Substitutions in a minibinder against a nuclear transport factor 2 family protein

Target, a nuclear transport factor 2 family protein: MPPLTKMPTPFIWVAAALLTNAAVLPMTGPAAANGDLPAPVQTWYGALGAVDRSALEDVLADDARIDLRDLGIVQTRDEFLDSLDAWAEANKNAEILTRPGKATGNNAIAVEVCYRFPSNEVLFEETFELTGEKITRSVQQQLSENCEGF

Starting minibinder: MKIKVRFSRLLLPILYAFPFSDDPVELEVKYKGKTYYFEFTNGNIRIYTDDGKEFSSIKEFKKDIKRRR

In silico complex, binder last:
């Protein structure tokens, strides 16, 4: 049996890339953009979809600030958590779809998020600043009333 | 149905959830001593306040909140 599927480092340069690529990028899930997101941001959108108050509490820093750019208001962590009952009702038949956002600078992670409901949709850009495993600041700004490209 | 909505990051997504629901939906949002009411029926939206002001759209509601912040 040729021992030759074993590739010494010097000439792996060509062949190993094929094997490694095929094995390493298994579809970090349907949201390849989600697979690129930091764990706290992935938790955030998963918890919104599940209406998981405990997970949302855990991912927000105690002093987190949420900038509602469309309304000109900065909201606290506790003010956000108080809104989850109404969200549960809106979210019964919703989909939350994400892709990489365009905002740059300042260590912020940008996400374009489509909130899709049975008969309507809205597109936002939401950004997240992290400290450790916690979200310390987030900015929300509406981009459109349709989720073109999702 | 009637829903009280806290002023939050989720407010705007919630306002887009109900405009075309089969059943009438009423939302009540309080901000700085003023109450905003949203009535959704068959694709129509009516937005008004406890002091009698009306808004033609969610966009106009957002402008009023931003002016009052």
């Amino acid at each position: 049996m040729p021992p030759l599927t074993k590739m010494p480092t010097p000439f792996i340069w060509v062949a190993a890339a094929l094997l490694t690529n095929a094995a390493v990028l298994p579809m970090t899930g349907p949201a390849a953009a989600n697979g690129d997101l930091p764990a706290p941001v992935q938790t955030w959108y998963g918890a919104l979809g599940a209406v998981d108050r405990s997970a949302l509490e855990d991912v927000l820093a105690d002093d987190a600030r949420i900038d509602l750019r469309d309304l000109g208001i900065v909201q606290t962590r506790d003010e956000f958590l108080d809104s989850l009952d109404a969200w549960a009702e809106a979210n019964k038949n919703a989909e939350i779809l994400t892709r990489p956002g365009k905002a740059t600078g300042n260590n912020a992670i940008a996400v374009e998020v489509c909130y899709r409901f049975p008969s309507n949709e809205v597109l936002f850009e939401e950004t997240f600043e992290l400290t450790g495993e916690k979200i310390t600041r987030s900015v929300q700004q509406q981009l459109s009333e349709n989720c073109e490209g999702f | 149905m009637k829903i009280k909505v806290r002023f939050s990051r989720l407010l705007l997504p919630i306002l887009y959830a109900f405009p075309f629901s089969d059943d009438p939906v009423e939302l009540e949002v309080k901000y700085k001593g003023k109450t905003y009411y949203f009535e959704f029926t068959n694709g129509n939206i009516r937005i008004y306040t406890d002091d009698g002001k009306e808004f033609s759209s969610i966009k106009e509601f957002k402008k009023d909140i931003k002016r009052r912040r």

All structures and effects on binding were computed, not measured.

(1) The first round changed binder Lys4 to Asp (first strand), Tyr16 to Trp (first helix) and Phe20 to Tyr (following loop). Predicted binding was preserved. Trp16 kept the backbone hydrogen bond to target Asn120 but lost those to Gln142 and Glu145. Tyr20 lost target Ser119, and position 4 remained peripheral. A new salt bridge between binder Arg6 and target Asp82 may have compensated. The starting design remained the parent, the basis for further substitutions.

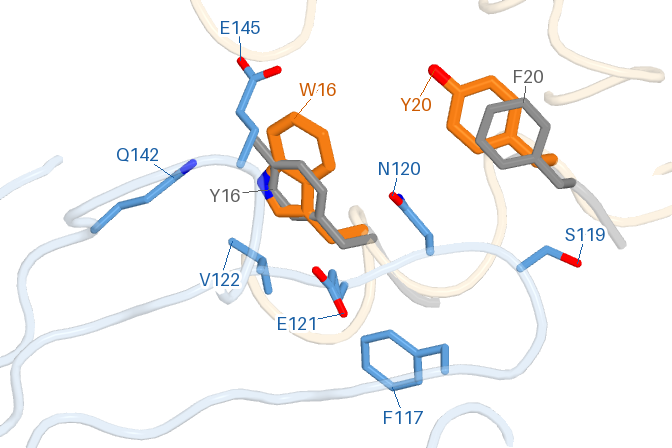
Tyr16 to Trp and Phe20 to Tyr (old side chains gray, new orange), with target Asn120, Gln142 and Glu145 (blue). The close-ups each come from a single predicted structure, whose polar contacts are dashed; a bond that most other predictions lack is treated as absent in the text.

(2) The likely effect of changing loop residue Phe7 to Ser and Tyr16 to Gln was weaker modelled binding. The variant could not be placed reliably. Both substitutions exchanged rings for smaller polar groups, perhaps sacrificing packing against target Leu71, Ile73 and Val122.

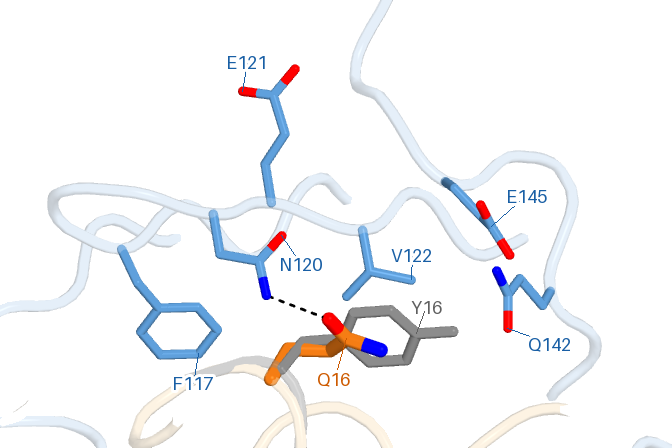
Tyr16 to Gln, with target Val122, Gln142 and Glu145.

(3) Under Leu12 to Phe, in the first helix, the predicted interface became neither stronger nor weaker. The ring kept target Asp70 and Phe124 and added Leu71. However, the binder shifted, losing hydrogen bonds to target Gln75 and Ser83, which may have offset the added packing.

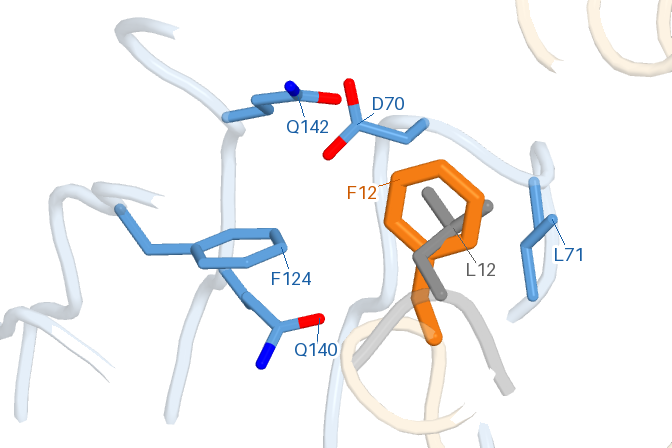
Leu12 to Phe, with target Asp70, Leu71 and Phe124, and the parent superimposed on the new pose.

(4) The variant combining Lys4 to Arg, Phe20 to Pro and C-terminal Arg69 to Lys, modelled with the target, seemed no different as a binder. Pro20 gave up target Ser119 and Asn120, while Arg4 and Lys69 only grazed target Ala86 and Gly72, respectively. These positions apparently contributed little.

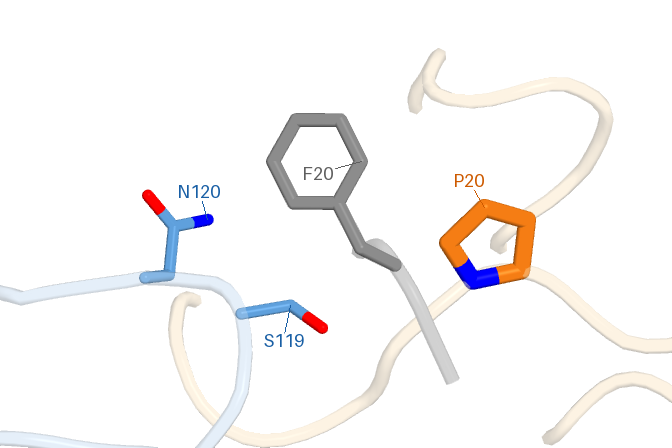
Phe20 to Pro, with target Ser119 and Asn120.

(5) Together, Arg9 to Val (loop), Phe18 to Val (first helix) and Lys66 to Glu (second helix) were predicted to destabilize the complex. No dependable structure emerged. In the parent, Arg9 lay against target Trp44, Leu68 and Phe80 and formed a salt bridge with Glu126. Valine plausibly underfilled this pocket, although the other substitutions may have contributed.

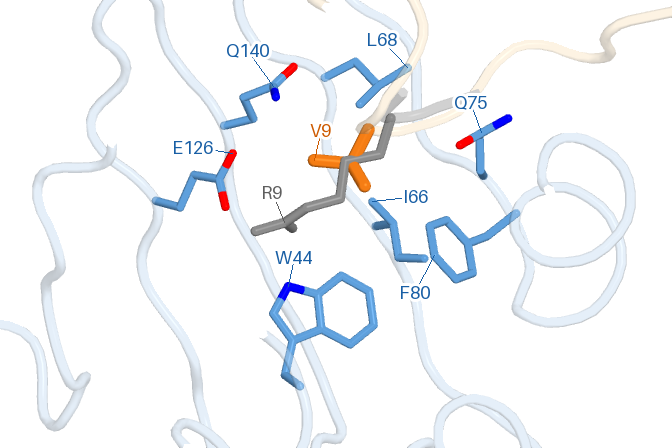
Arg9 to Val, with target Trp44, Phe80 and Glu126.

(6) Tyr16 to Phe and Ala17 to Ile were tried in the first helix; computed binding dropped. The binder's placement was uncertain. Phenylalanine lacked the hydroxyl for bonding to target Gln142 and Glu145, but Trp16 had lost those bonds without net cost. Crowding by Ile17, where alanine had fitted against target Ala90 and Phe117, was therefore a possible cause.

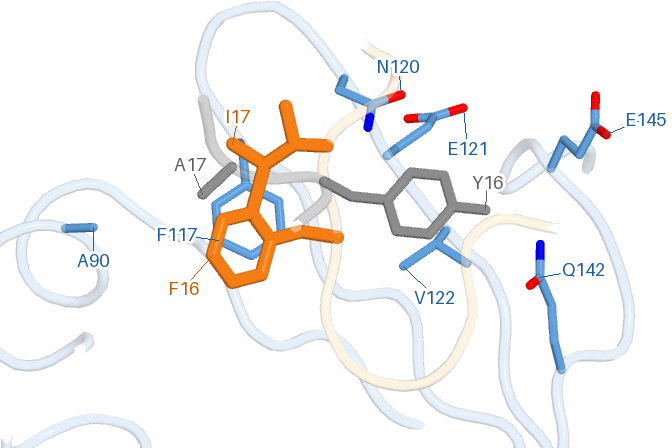
Tyr16 to Phe and Ala17 to Ile, with target Ala90, Phe117, Gln142 and Glu145.

(7) With Leu10 to Tyr (first helix) and Phe20 to Leu, predicted binding was impaired. Tyr10 retained target Leu48, Phe80 and Trp87 and reached Leu84, whereas Leu20 made no lasting contact. Placing a hydroxyl among such nonpolar residues may have cost more than the extra packing returned.

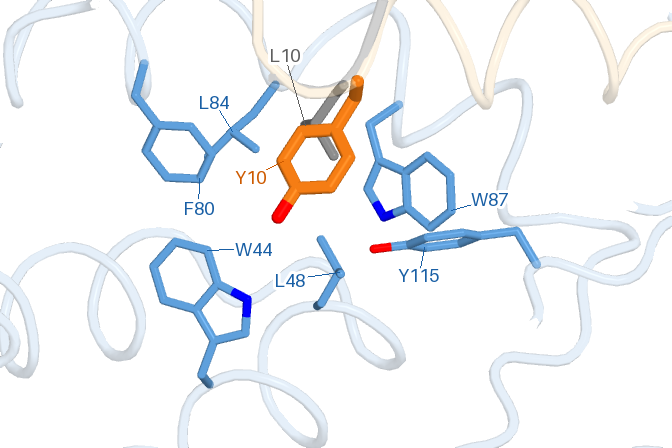
Leu10 to Tyr, with target Leu48, Leu84 and Trp87, and the parent superimposed on the new pose.

(8) The expected effect of Phe7 to Leu with Pro13 to Phe (first helix) was weaker binding. No reliable arrangement was found. Pro13 had rested against target Tyr115 and Phe124, possibly leaving too little room for a phenyl ring, but the substitutions were not tested separately.

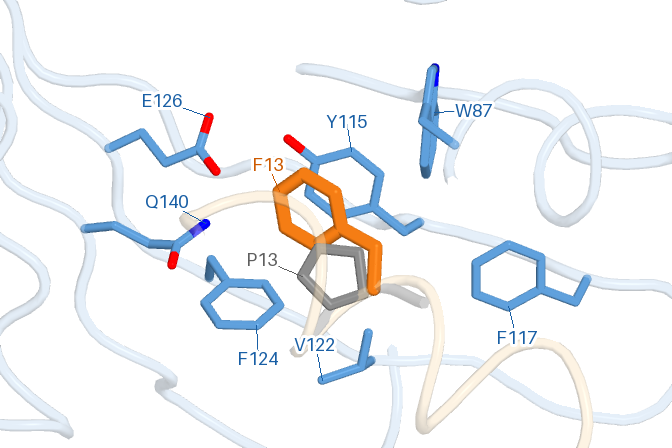
Pro13 to Phe, superimposed on the parent's pose, with target Trp87, Tyr115 and Phe124.

(9) Under Leu12 to Ala, Phe20 to Tyr and Lys66 to Phe, the modelled interface was about as strong as before. Ala12 lost target Asp70, which formed a salt bridge with binder Lys62. Tyr20 kept the old contacts, and Phe66 touched target Gly72 as well as Leu71. Gains and losses seemingly balanced.

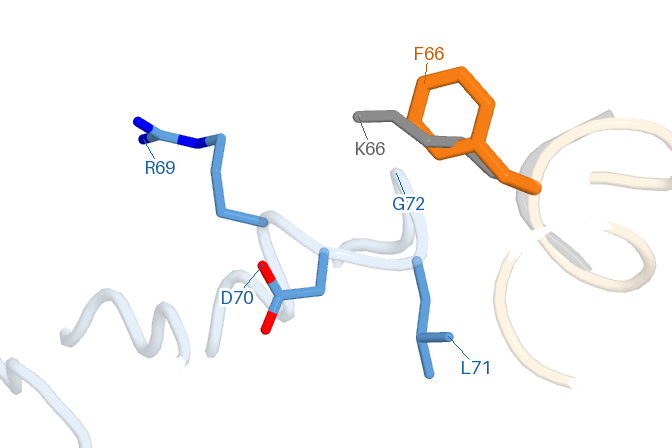
Lys66 to Phe, with target Leu71 and Gly72.

(10) The Leu12 to Ile variant appeared, in the model, to bind much like the parent. Ile12 lost target Asp70 but kept Phe124, again suggesting a tolerant position.

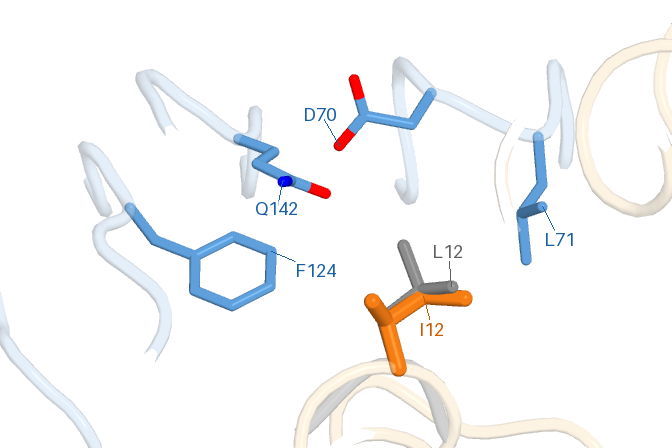
Leu12 to Ile, with target Asp70 and Phe124.

(11) Arg9 to Phe, Leu10 to Phe and Phe20 to Tyr were jointly predicted to stabilize the complex. Phe9 gave up the salt bridge to target Glu126 and the hydrogen bond to Ser138, but kept backbone bonds to Gln75 and Gln140 and added Leu48. Phe10 gained target Ser83 and Leu84 without the hydroxyl of Tyr10, while Tyr20 touched only target Ser119. Nonpolar rings probably suited the largely hydrophobic pocket, although no substitution was isolated. This variant replaced the starting design as parent.

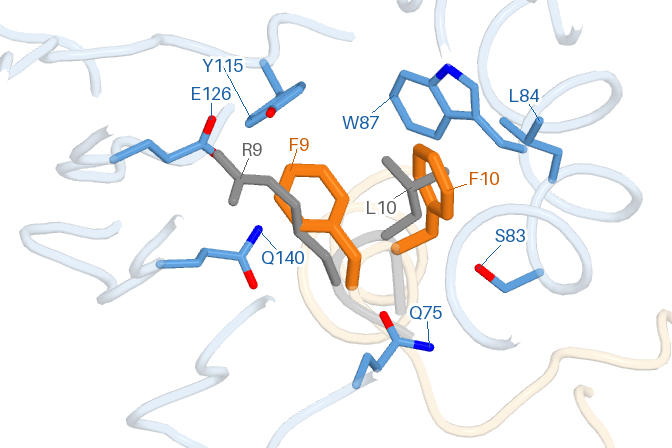
Arg9 to Phe and Leu10 to Phe, with target Leu84, Trp87, Glu126 and Gln140.

(12) Phe9 to Pro was tried alone; binding fell, according to the model. Proline kept target Leu68 and Phe80 and gained Ile66, but lost Trp44, Leu48 and Glu126, consistent with an underfilled pocket. Proline also lacks an amide hydrogen, and the backbone bond to target Gln75 passed to binder Ser8.

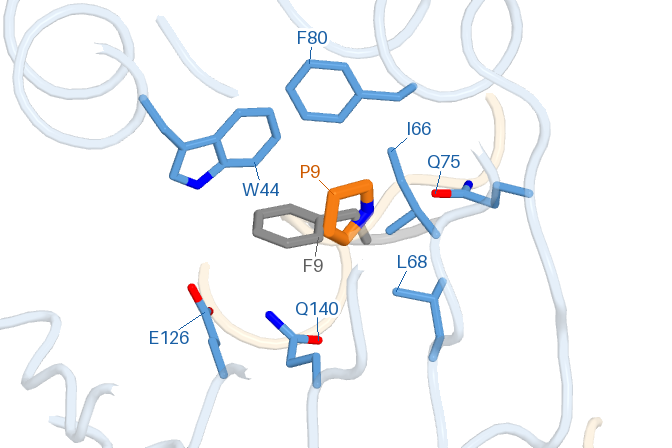
Phe9 to Pro, with target Trp44, Gln75 and Phe80.

(13) Under Phe7 to Pro, predicted binding was improved. Pro7 kept target Ile73 but lost Leu71, and binder Arg6 lost target Asp82 and Ser83. The contacts did not explain the gain; proline may have stiffened the loop in its bound shape. The variant became the parent.

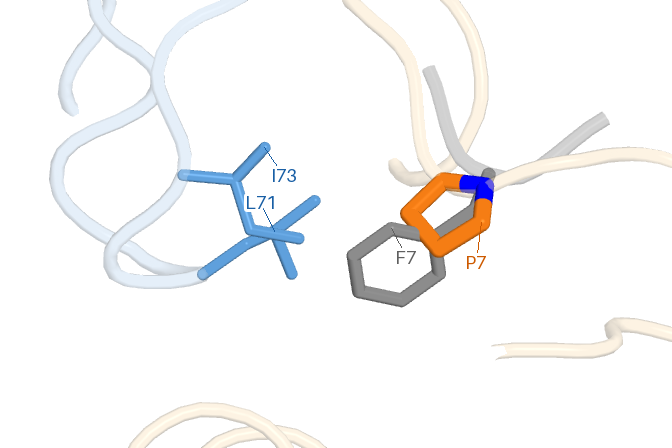
Phe7 to Pro, with target Leu71 and Ile73.

(14) The computed effect of Pro13 to Val with Tyr16 to Asn was weaker binding. Val13 added target Phe117. Asn16 gained a hydrogen bond to target Asn120 but no longer reached Gln142 or Glu145. Losing the aromatic ring may have mattered, as in round 2, though a cost from valine could not be excluded.

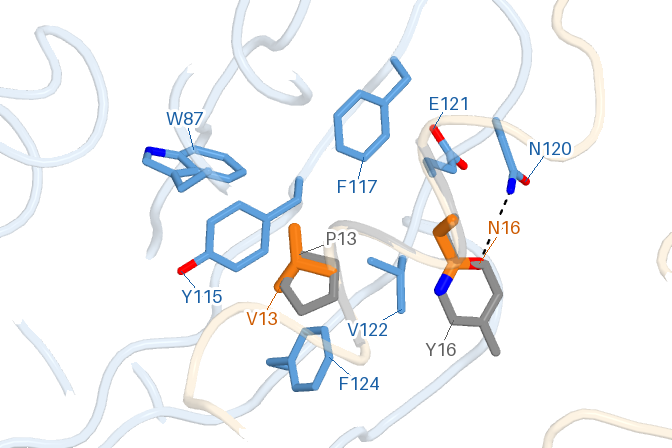
Pro13 to Val and Tyr16 to Asn, with target Tyr115, Phe117 and Asn120.

(15) With Leu12 to Trp and Pro13 to Asn, the predicted interface neither strengthened nor weakened. Trp12 added a hydrogen bond to target Gln142, and Asn13 exchanged target Phe124 for Phe117. Losses elsewhere, including binder Ile14 against target Trp87, perhaps cancelled any gain. The parent was retained.

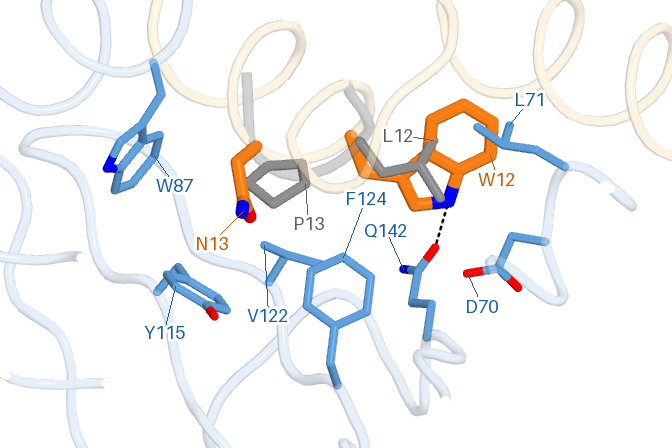
Leu12 to Trp and Pro13 to Asn, with target Trp87, Phe124 and Gln142.

(16) The variant carrying Pro19 to Lys (end of the first helix) and Arg69 to Gln, modelled in complex, was seemingly a stronger binder. Pro19 had scarcely reached target Asn120, whereas Lys19 formed a salt bridge with target Glu145. Gln69 settled against target Gly72, which arginine had only brushed. Charge pairing was a plausible explanation, but either substitution could have contributed. Both were kept.

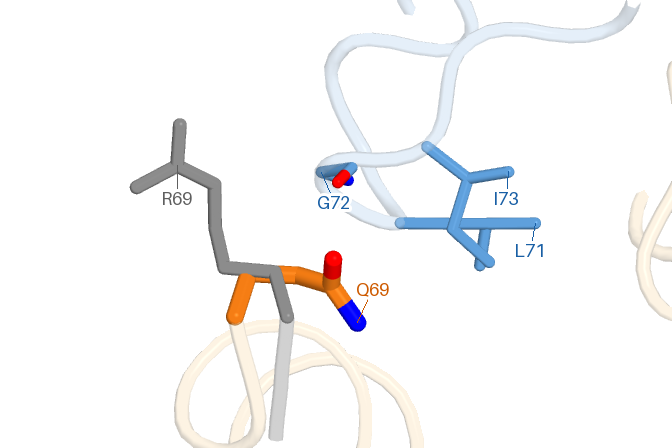
Arg69 to Gln, with target Leu71, Gly72 and Ile73.

The round 16 variant was the best overall, with a confidently modelled interface and far better predicted binding than the start. It carried Phe7 to Pro, Arg9 to Phe, Leu10 to Phe, Pro19 to Lys, Phe20 to Tyr and Arg69 to Gln.

Final minibinder: MKIKVRPSFFLLPILYAFKYSDDPVELEVKYKGKTYYFEFTNGNIRIYTDDGKEFSSIKEFKKDIKRRQ

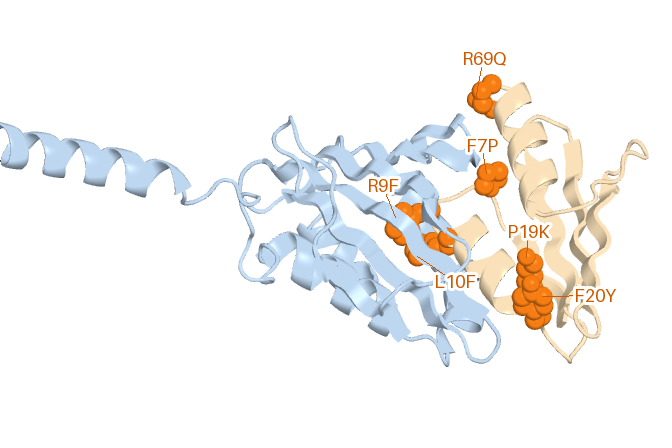
The final complex, with the target pale blue, the binder pale orange and substituted side chains as orange spheres.

Against this target, the predictions favored an interface carried by the binder's first helix and preceding loop. They preferred large nonpolar rings at binder positions 9 and 10, in the pocket lined by target Trp44, Leu48, Phe80 and Trp87, with proline at position 7. Evidence from combined substitutions also supported compact residues at 13 and 17, an aromatic residue at 16 against target Val122, and a positive charge at 19 near target Glu145. Binder positions 4, 12 and 20 tolerated varied side chains. The clearest thing to avoid was proline at 9. Valine at 9, tyrosine at 10, bulk at 13 or 17 and smaller polar residues at 16 also appeared unfavorable in the predictions, although each was tested only alongside other substitutions.